User: A tyrosine at the very end of the target's chain lies in the binding site. The target is LSm1, a U6 snRNA-associated Sm-like protein from Rhabditida.

Target: MELPDPYLAGAVSLLESLGKKVIVQLRDSRTLIGILSSIDQFGNLVLDETIERIHVDKCYGDIPRGVFLIRGENVVLTGEIDETKKVDLKEVDVTEILNMQQEKIEEKKAEIERRVKILADKGYNISEEKMRYSELLLEDIY

Starting minibinder: GVTIRLYPAGPGYAYADIYDDDDDDRVPLQRVLVEAADLDDPASRRAARRRARRFARRVFGLR

This is the structural model for those sequences.
């Protein structure tokens, strides 16, 4: 069974979060925050009043998304948000956070290219597939 | 810093209990549900902990 059903236990435990504000992390590193309005038998989620939050360093910016359907297979983390807990993050507007995100991506790409050059100069055989693995490390920045 | 403890939550998932290392309380700040294909596999545990630490940074501002 190489296509596991990751939704069996997860969907059941999420029933306690119905009607509550949750944060959902997706497999492609996007972060969604909204009110959990429904869970179906396949673990698909519907969030109301949803925002997509982009994080760069100590800043974040929010993109309103309204009602958002999430396929359960794309969910890698779900947690309730305690809105009484303060966070040490600065909100910036969407244009600014997108610019910051692009700059961070370019910084990481340049760093990876520099590492690849160093390894190649030392005689290591670096393939484009191994560089793709290095790019997957960028997902933790988003 | 934070400490993440993982517990089974059924096939493909784990509970991740998040502790603030600077807090003397032995009660977790929060439990989250995280994808974990195989808790016996170190790579699966590392991925689950990484995702929980990202949650802690974004929700609590903790590293």
């Amino acid at each position: 069974m190489e296509l596991p059903d990751p939704y069996l236990a997860g969907a059941v435990s999420l029933l306690e979060s119905l009607g509550k504000k949750v944060i959902v992390q997706l497999r492609d590193s996007r972060t969604l925050i909204g009110i959990l309005s429904s869970i179906d038998q396949f673990g698909n989620l519907v969030l109301d009043e949803t925002i997509e939050r982009i994080h760069v360093d100590k800043c974040y910016g929010d993109i309103p998304r309204g009602v958002f359907l999430i396929r359960g297979e794309n969910v890698v983390l779900t947690g309730e948000i305690d809105e009484t807990k303060k966070v040490d993050l600065k909100e910036v507007d969407v244009t600014e956070i997108l610019n910051m995100q692009q700059e961070k991506i370019e910084e990481k790409k340049a760093e990876i290219e520099r590492r690849v050059k160093i390894l190649a100069d030392k005689g290591y055989n670096i393939s484009e597939e191994k560089m793709r693995y290095s790019e997957l490390l960028l997902e933790d920045i988003y | 810093g934070v400490t993440i403890r993982l517990y089974p939550a059924g096939p493909g998932y784990a509970y991740a209990d998040i502790y603030d290392d600077d807090d003397d309380d032995r009660v977790p700040l929060q439990r989250v549900l995280v994808e974990a294909a195989d808790l016996d596999d170190p790579a699966s545990r590392r991925a689950a902990r990484r995702r929980a630490r990202r949650f802690a940074r974004r929700v609590f501002g903790l590293r």

How do they meet?

Model: The binder's third strand pairs with the target strand around T78, while its helix reaches target I23, H55 and Y142. Structures and binding changes alike come from a model's assessment of each mutant's interface, not from measurement. Each mutant is built on, and compared with, the best binder so far, the reference.

User: What does V27E/F60Y do? Binder V27, in a loop, has no lasting contact, and helix residue F60 rests on target K85.

Model: It is predicted to bind more tightly and becomes the reference. E27 stays clear, while Y60 keeps K85 and adds a backbone hydrogen bond with target D88. That bond may help, though neither swap is tested alone.

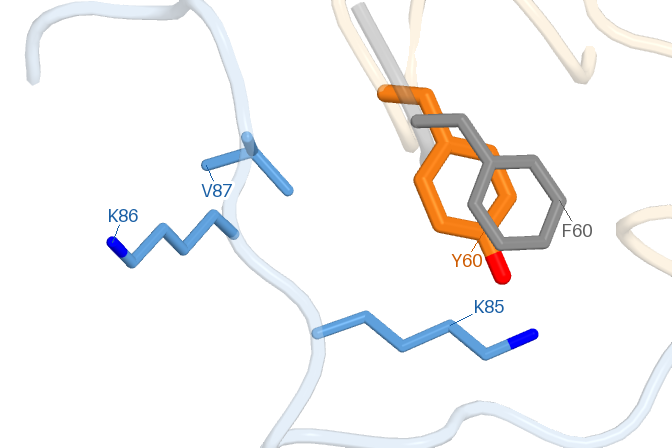
F60Y near target K85 and V87, with the old side chain gray, the new orange and the target blue. Only one of the repeated predictions is pictured each time, with dashes for its possible hydrogen bonds; the text goes by what most predictions agree on, which may be fewer bonds.

User: And V32N/L33G, in the third strand? V32 touches target L77 and G79; L33 touches G10 and pairs with T78's backbone.

Model: This is a far poorer predicted binder, with no reliable pose. Asparagine and glycine probably strip nonpolar cover from the pairing and loosen the strand.

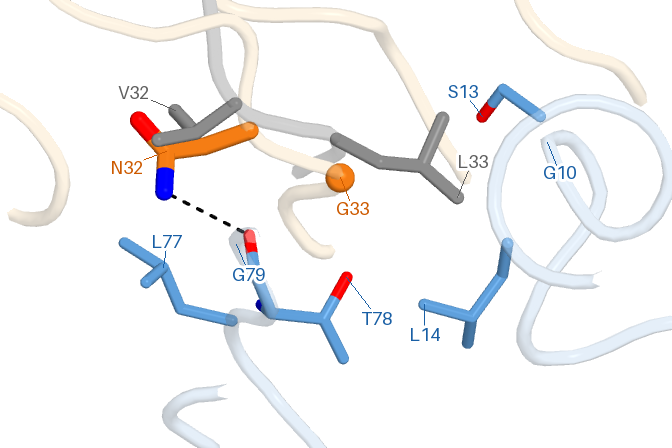
V32N/L33G with target G10, L77 and T78.

User: What about A9I/L33I? Binder A9, in the first strand, grazes target A9 and G10, and L33 lies against G10.

Model: Predicted binding hardly changes, so the reference stays. I9 remains peripheral; I33 keeps the pairing and meets target S13 and L14. Another bulky hydrophobe apparently fits.

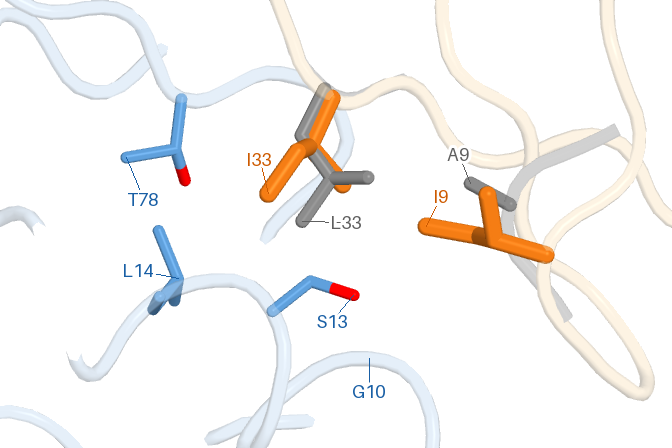
A9I/L33I with target G10, S13 and L14.

User: In the helix, A48 is clear of the target, while R51 touches target V76 near R27. How does A48I/R51T fare?

Model: It scores above the reference and replaces it. I48 makes no lasting contact, and T51 only brushes V76. Removing a positive charge beside target R27 plausibly relieves repulsion, although I48 could contribute.

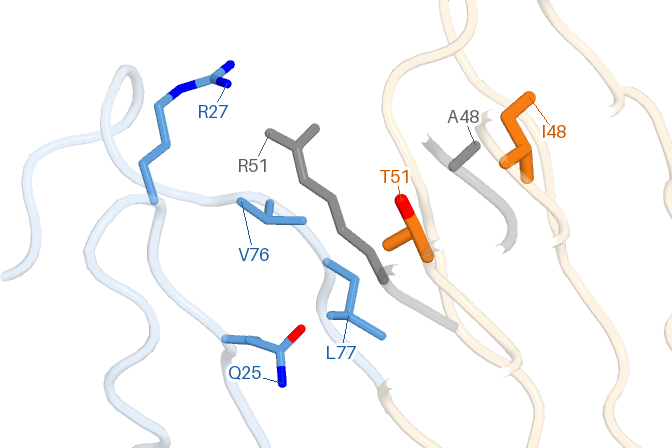
A48I/R51T with target R27 and V76.

User: Take L29I/R58Q. Strand residue L29 leans on target K85. Helix residue R58 touches target H55 and Y142 and hydrogen-bonds to the S29 and E139 backbones.

Model: The pair is predicted to weaken binding and is dropped. I29 only skims K85. Q58 keeps H55 and bonds to target Q25 but loses the other partners, perhaps for lack of arginine's reach.

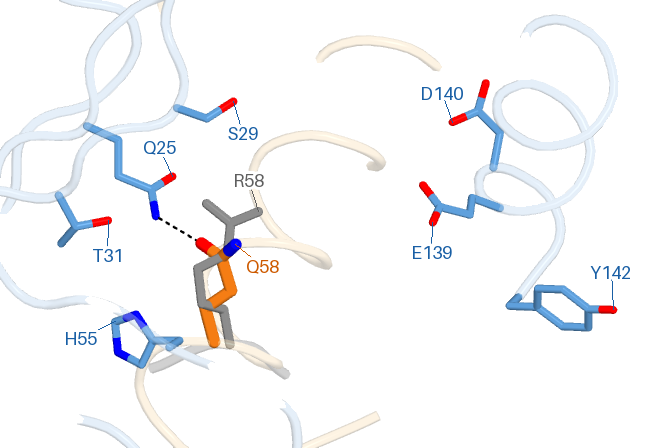
R58Q with target Q25, H55 and Y142.

User: What of A9L/L33K? Binder A9 is still marginal, and L33 now covers target G10, S13 and L14.

Model: By the model, it is much less likely to bind. L9 stays marginal; K33 keeps G10 and the pairing but loses S13 and L14. A charge probably suits this largely nonpolar patch poorly.

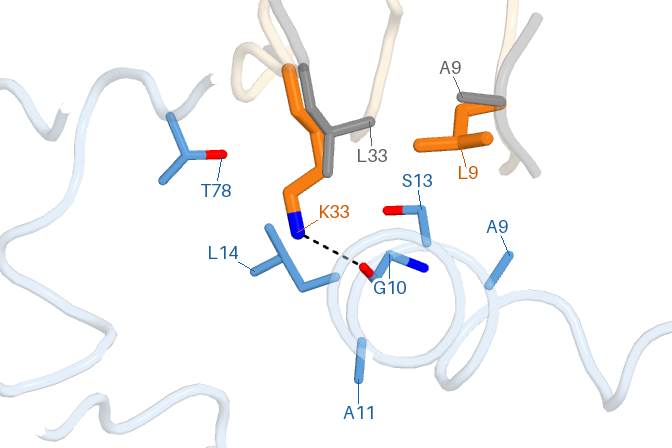
A9L/L33K with target G10, S13 and L14.

User: And L33G/R54K? L33 covers that same patch, while helix residue R54 grazes target E139.

Model: It scores far below the reference, and the model cannot place it convincingly. Both mutants with G33 lose their pose, suggesting this position needs a side chain.

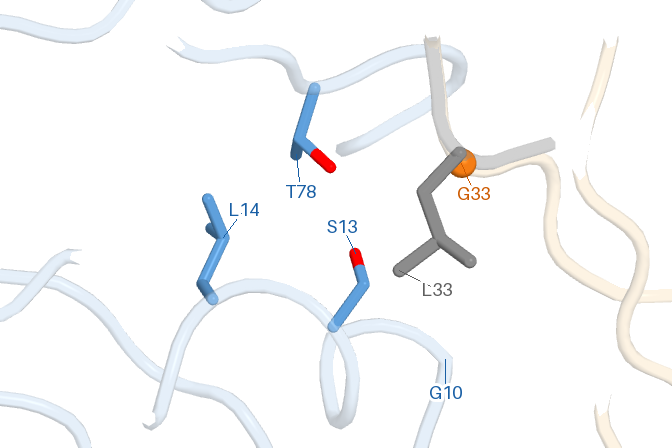
L33G with target G10, S13 and L14.

User: How about L29T/R54K, with L29 on target K85 and R54 beside E139?

Model: It is predicted to bind more weakly, so neither swap stays. K54 meets target D140, but T29 scarcely reaches K85. Both β-branched replacements at 29 loosen that contact, which may explain the drop.

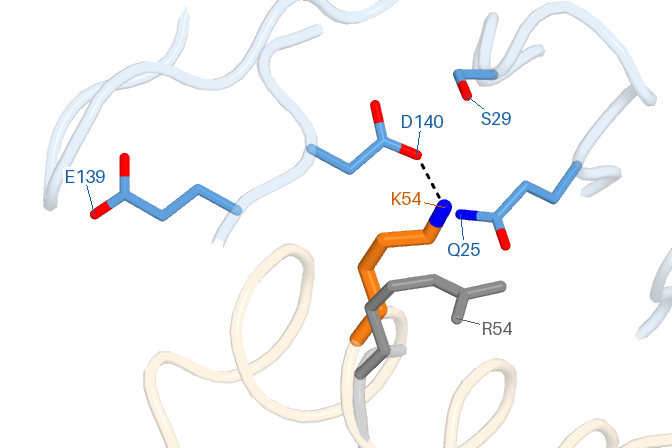
R54K with target E139 and D140.

User: Y13, in the binder's second strand, rests on target G10 along with L33. What does Y13H/L33M do?

Model: It scores level with the reference and is not kept. H13 brushes target P6 and G10, while M33 holds G10, L14 and the pairing. Methionine seems an adequate hydrophobe here.

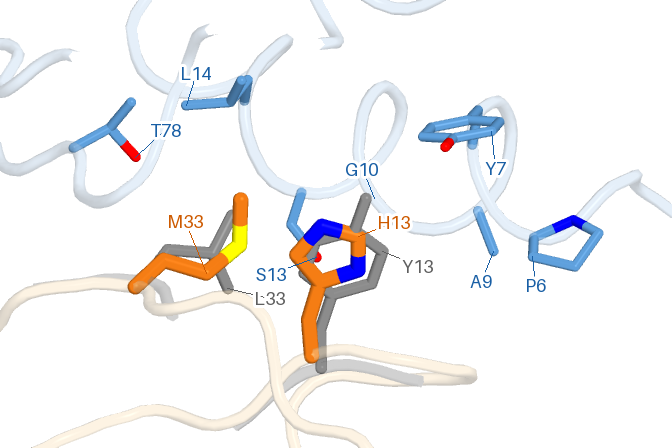
Y13H/L33M with target P6, G10 and L14.

User: And R54I/Y60Q? R54 grazes target E139; Y60 sits against V87 and bonds to D88's backbone.

Model: Predicted binding is much weaker. I54 just reaches target Y142, and Q60 loses the backbone bond and most contact with V87. Losing the ring, the charge near the target's acidic end, or both could be responsible.

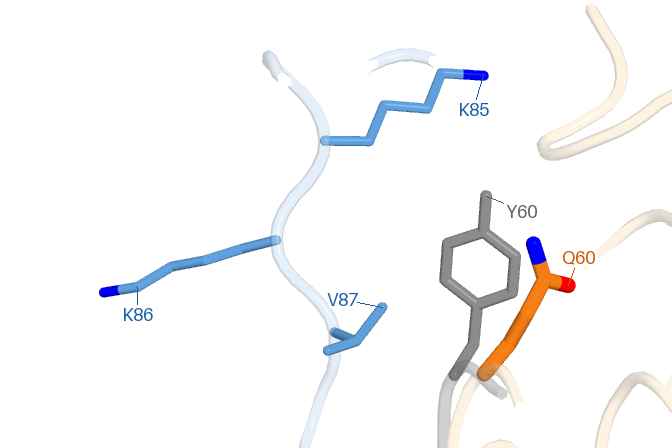
Y60Q with target K85 and V87.

User: What about Y13L/G61L? Y13 touches target G10, and loop residue G61 bonds through its backbone to target K58.

Model: It is far less likely to bind, by the model, and has no dependable pose. Leucine may crowd the loop just past the helix, though Y13L could share the blame.

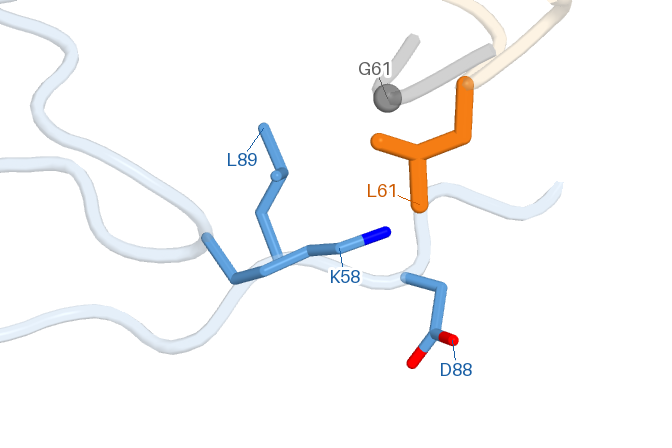
G61L with target K58, D88 and L89.

User: Consider Y15D/R58F. Y15, in the second strand, brushes target S13, while R58 spans S29, H55, E139 and Y142.

Model: That makes a much poorer predicted binder. D15 loses contact, and F58 retains only H55. A phenyl ring cannot donate arginine's hydrogen bonds, a likely cost alongside the new charge at 15.

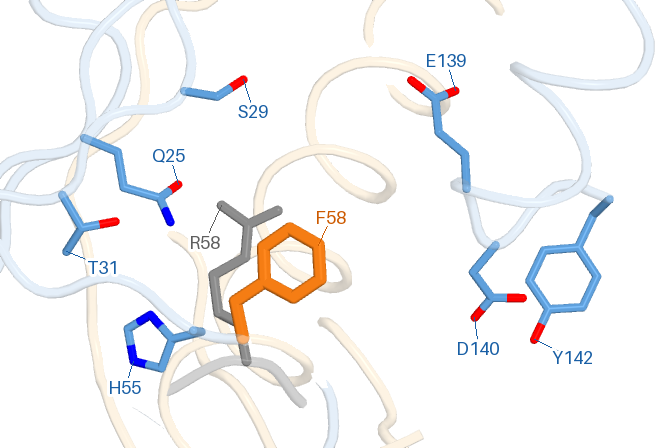
R58F with target S29, H55 and Y142.

User: And Y15F/Y60F, where the tyrosines lie by target S13 and V87?

Model: Predicted binding is about the same, and the reference stands. F15 settles on S13; F60 keeps V87 without the D88 bond. The rings seem to matter more than their hydroxyls, which tempers any credit for the earlier F60Y.

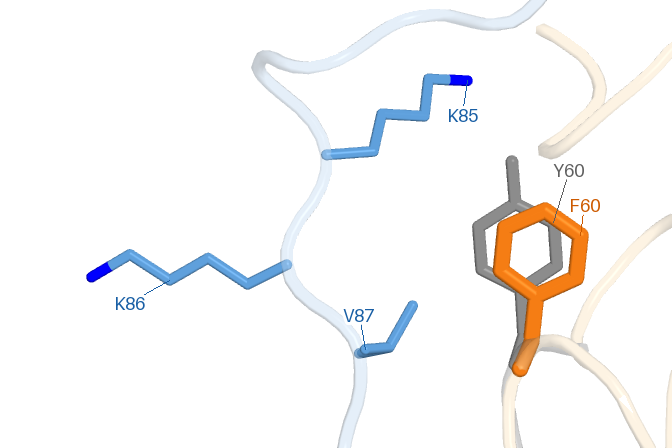
Y60F with target K85 and V87.

User: What does R26H/Q30I do? Loop residue R26 has no lasting partner, and strand residue Q30 hydrogen-bonds to target E80's backbone.

Model: It is predicted to strengthen binding and becomes the reference. H26 stays free, I30 lies against target G79 and E80, and binder D25 gains a salt bridge with target K85. Strand-favoring isoleucine may fit better, or losing R26's charge may help D25.

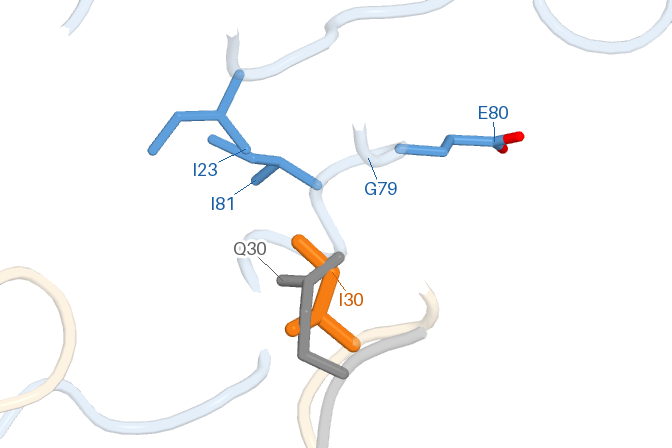
Q30I with target I23, G79 and E80.

User: On that strand, V32 touches target L77 and T78, and V34 skims V76 and L77. What about V32D/V34L?

Model: It scores far below the reference, with no trustworthy pose. Burying aspartate against L77 is probably costly, consistent with the mutant carrying N32.

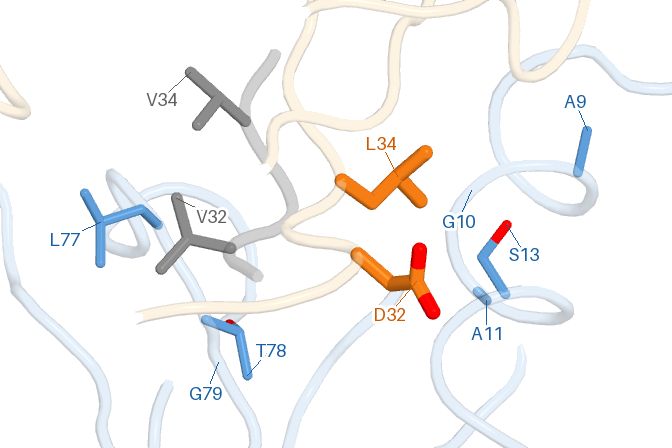
V32D/V34L laid onto the earlier pose, with target L77, T78 and G79.

User: And P28R/V34I? Loop residue P28 grazes target K85, and V34 lightly touches V76 and L77.

Model: There is little predicted change, so neither is adopted. R28 stays peripheral and I34 sits closer on L77, but binder D25 loses its salt bridge. The effects may cancel.

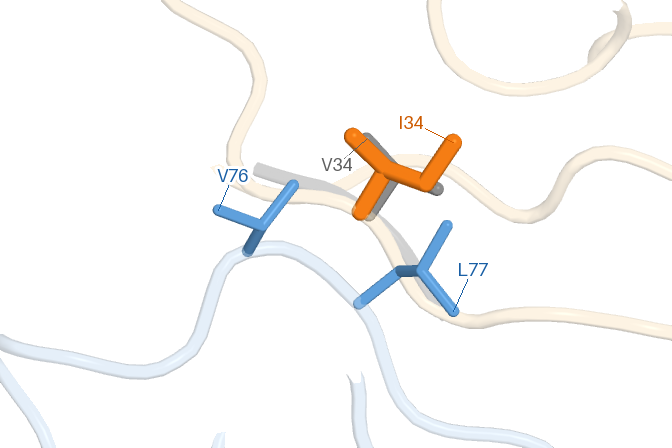
V34I with target V76 and L77.

User: R54 now forms a salt bridge with target D140, and G61 still bonds to K58. How does R54D/G61T fare?

Model: It is predicted to bind far more weakly, and its placement is uncertain. D54 would face a like charge, and threonine may strain the loop.

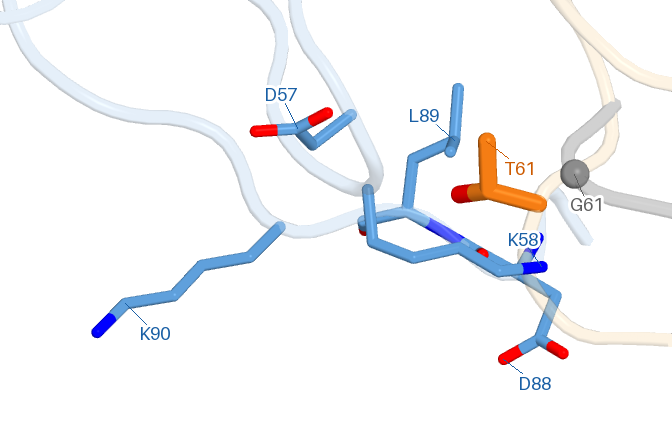
G61T laid onto the earlier pose, with target K58, D88 and L89.

User: What of P11F/R54W? Loop residue P11 brushes target A9, and R54 pairs with D140.

Model: This mutant is a much poorer predicted binder, lacking a credible pose. Tryptophan cannot form the salt bridge, and replacing proline may disturb the binder's turn.

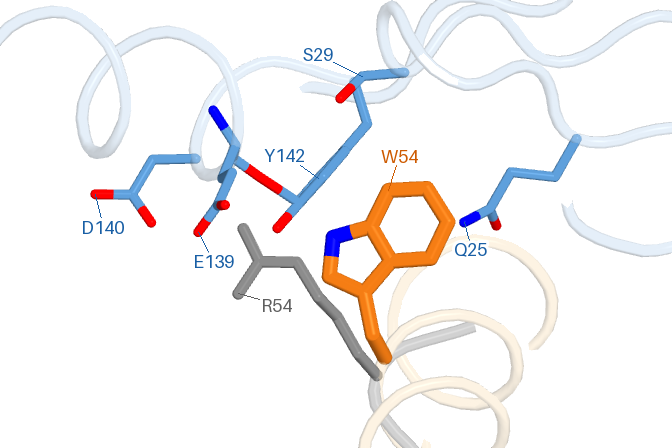
R54W laid onto the earlier pose, with target E139, D140 and Y142.

User: And D25N/G61A? Loop residue D25 pairs with target K85, and G61 bonds to K58.

Model: It scores far below the reference. N25 loses the salt bridge. A61 meets target D88 and L89 instead of K58, and binder Y60 loses its D88 bond. Even a methyl may displace this loop, though the lost charge also could matter.

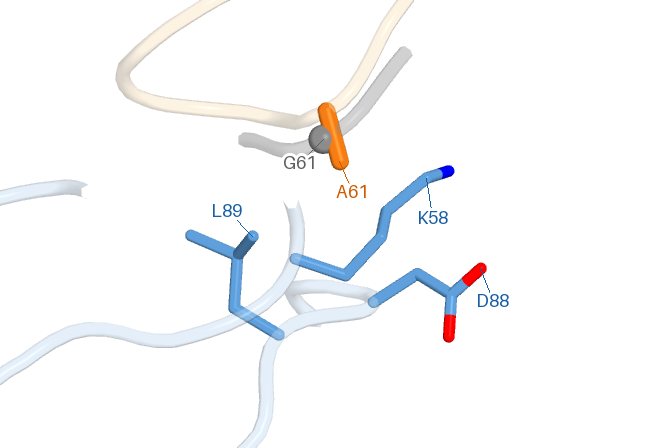
G61A with target K58, D88 and L89.

User: Which design comes out best?

Model: The one carrying R26H/V27E/Q30I/A48I/R51T/F60Y. It is predicted to bind far more tightly than the start, with a confidently modelled interface.

Final sequence: GVTIRLYPAGPGYAYADIYDDDDDDHEPLIRVLVEAADLDDPASRRAIRRTARRFARRVYGLR

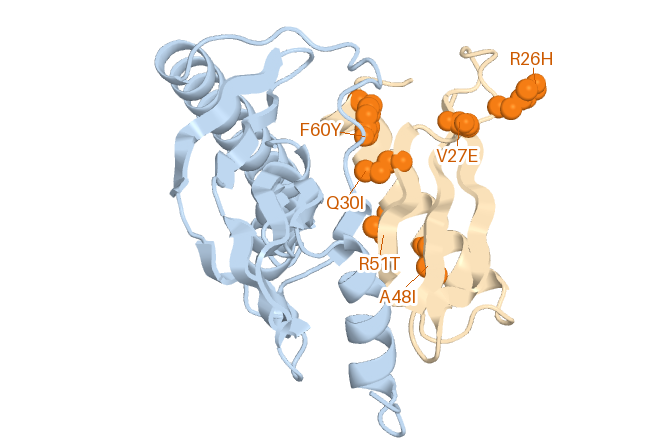
The final complex, target pale blue and binder pale orange, with changed side chains as orange spheres.

User: So what does this target want?

Model: The predictions favor a nonpolar strand paired with target T78: isoleucine at binder position 30, valine at 32, and leucine, isoleucine or methionine at 33, with leucine at 29 against target K85. In the helix, they favor arginine at 54 near target D140, arginine at 58 by H55 and Y142, and an aromatic ring at 60 on V87, followed by glycine. Binder F55 and V59 cover target I23 but are never varied.

Because swaps come in pairs, each preference is an inference. The predictions argue against polar residues at 32, glycine or lysine at 33, any side chain at 61, and positive charge at 51 beside target R27.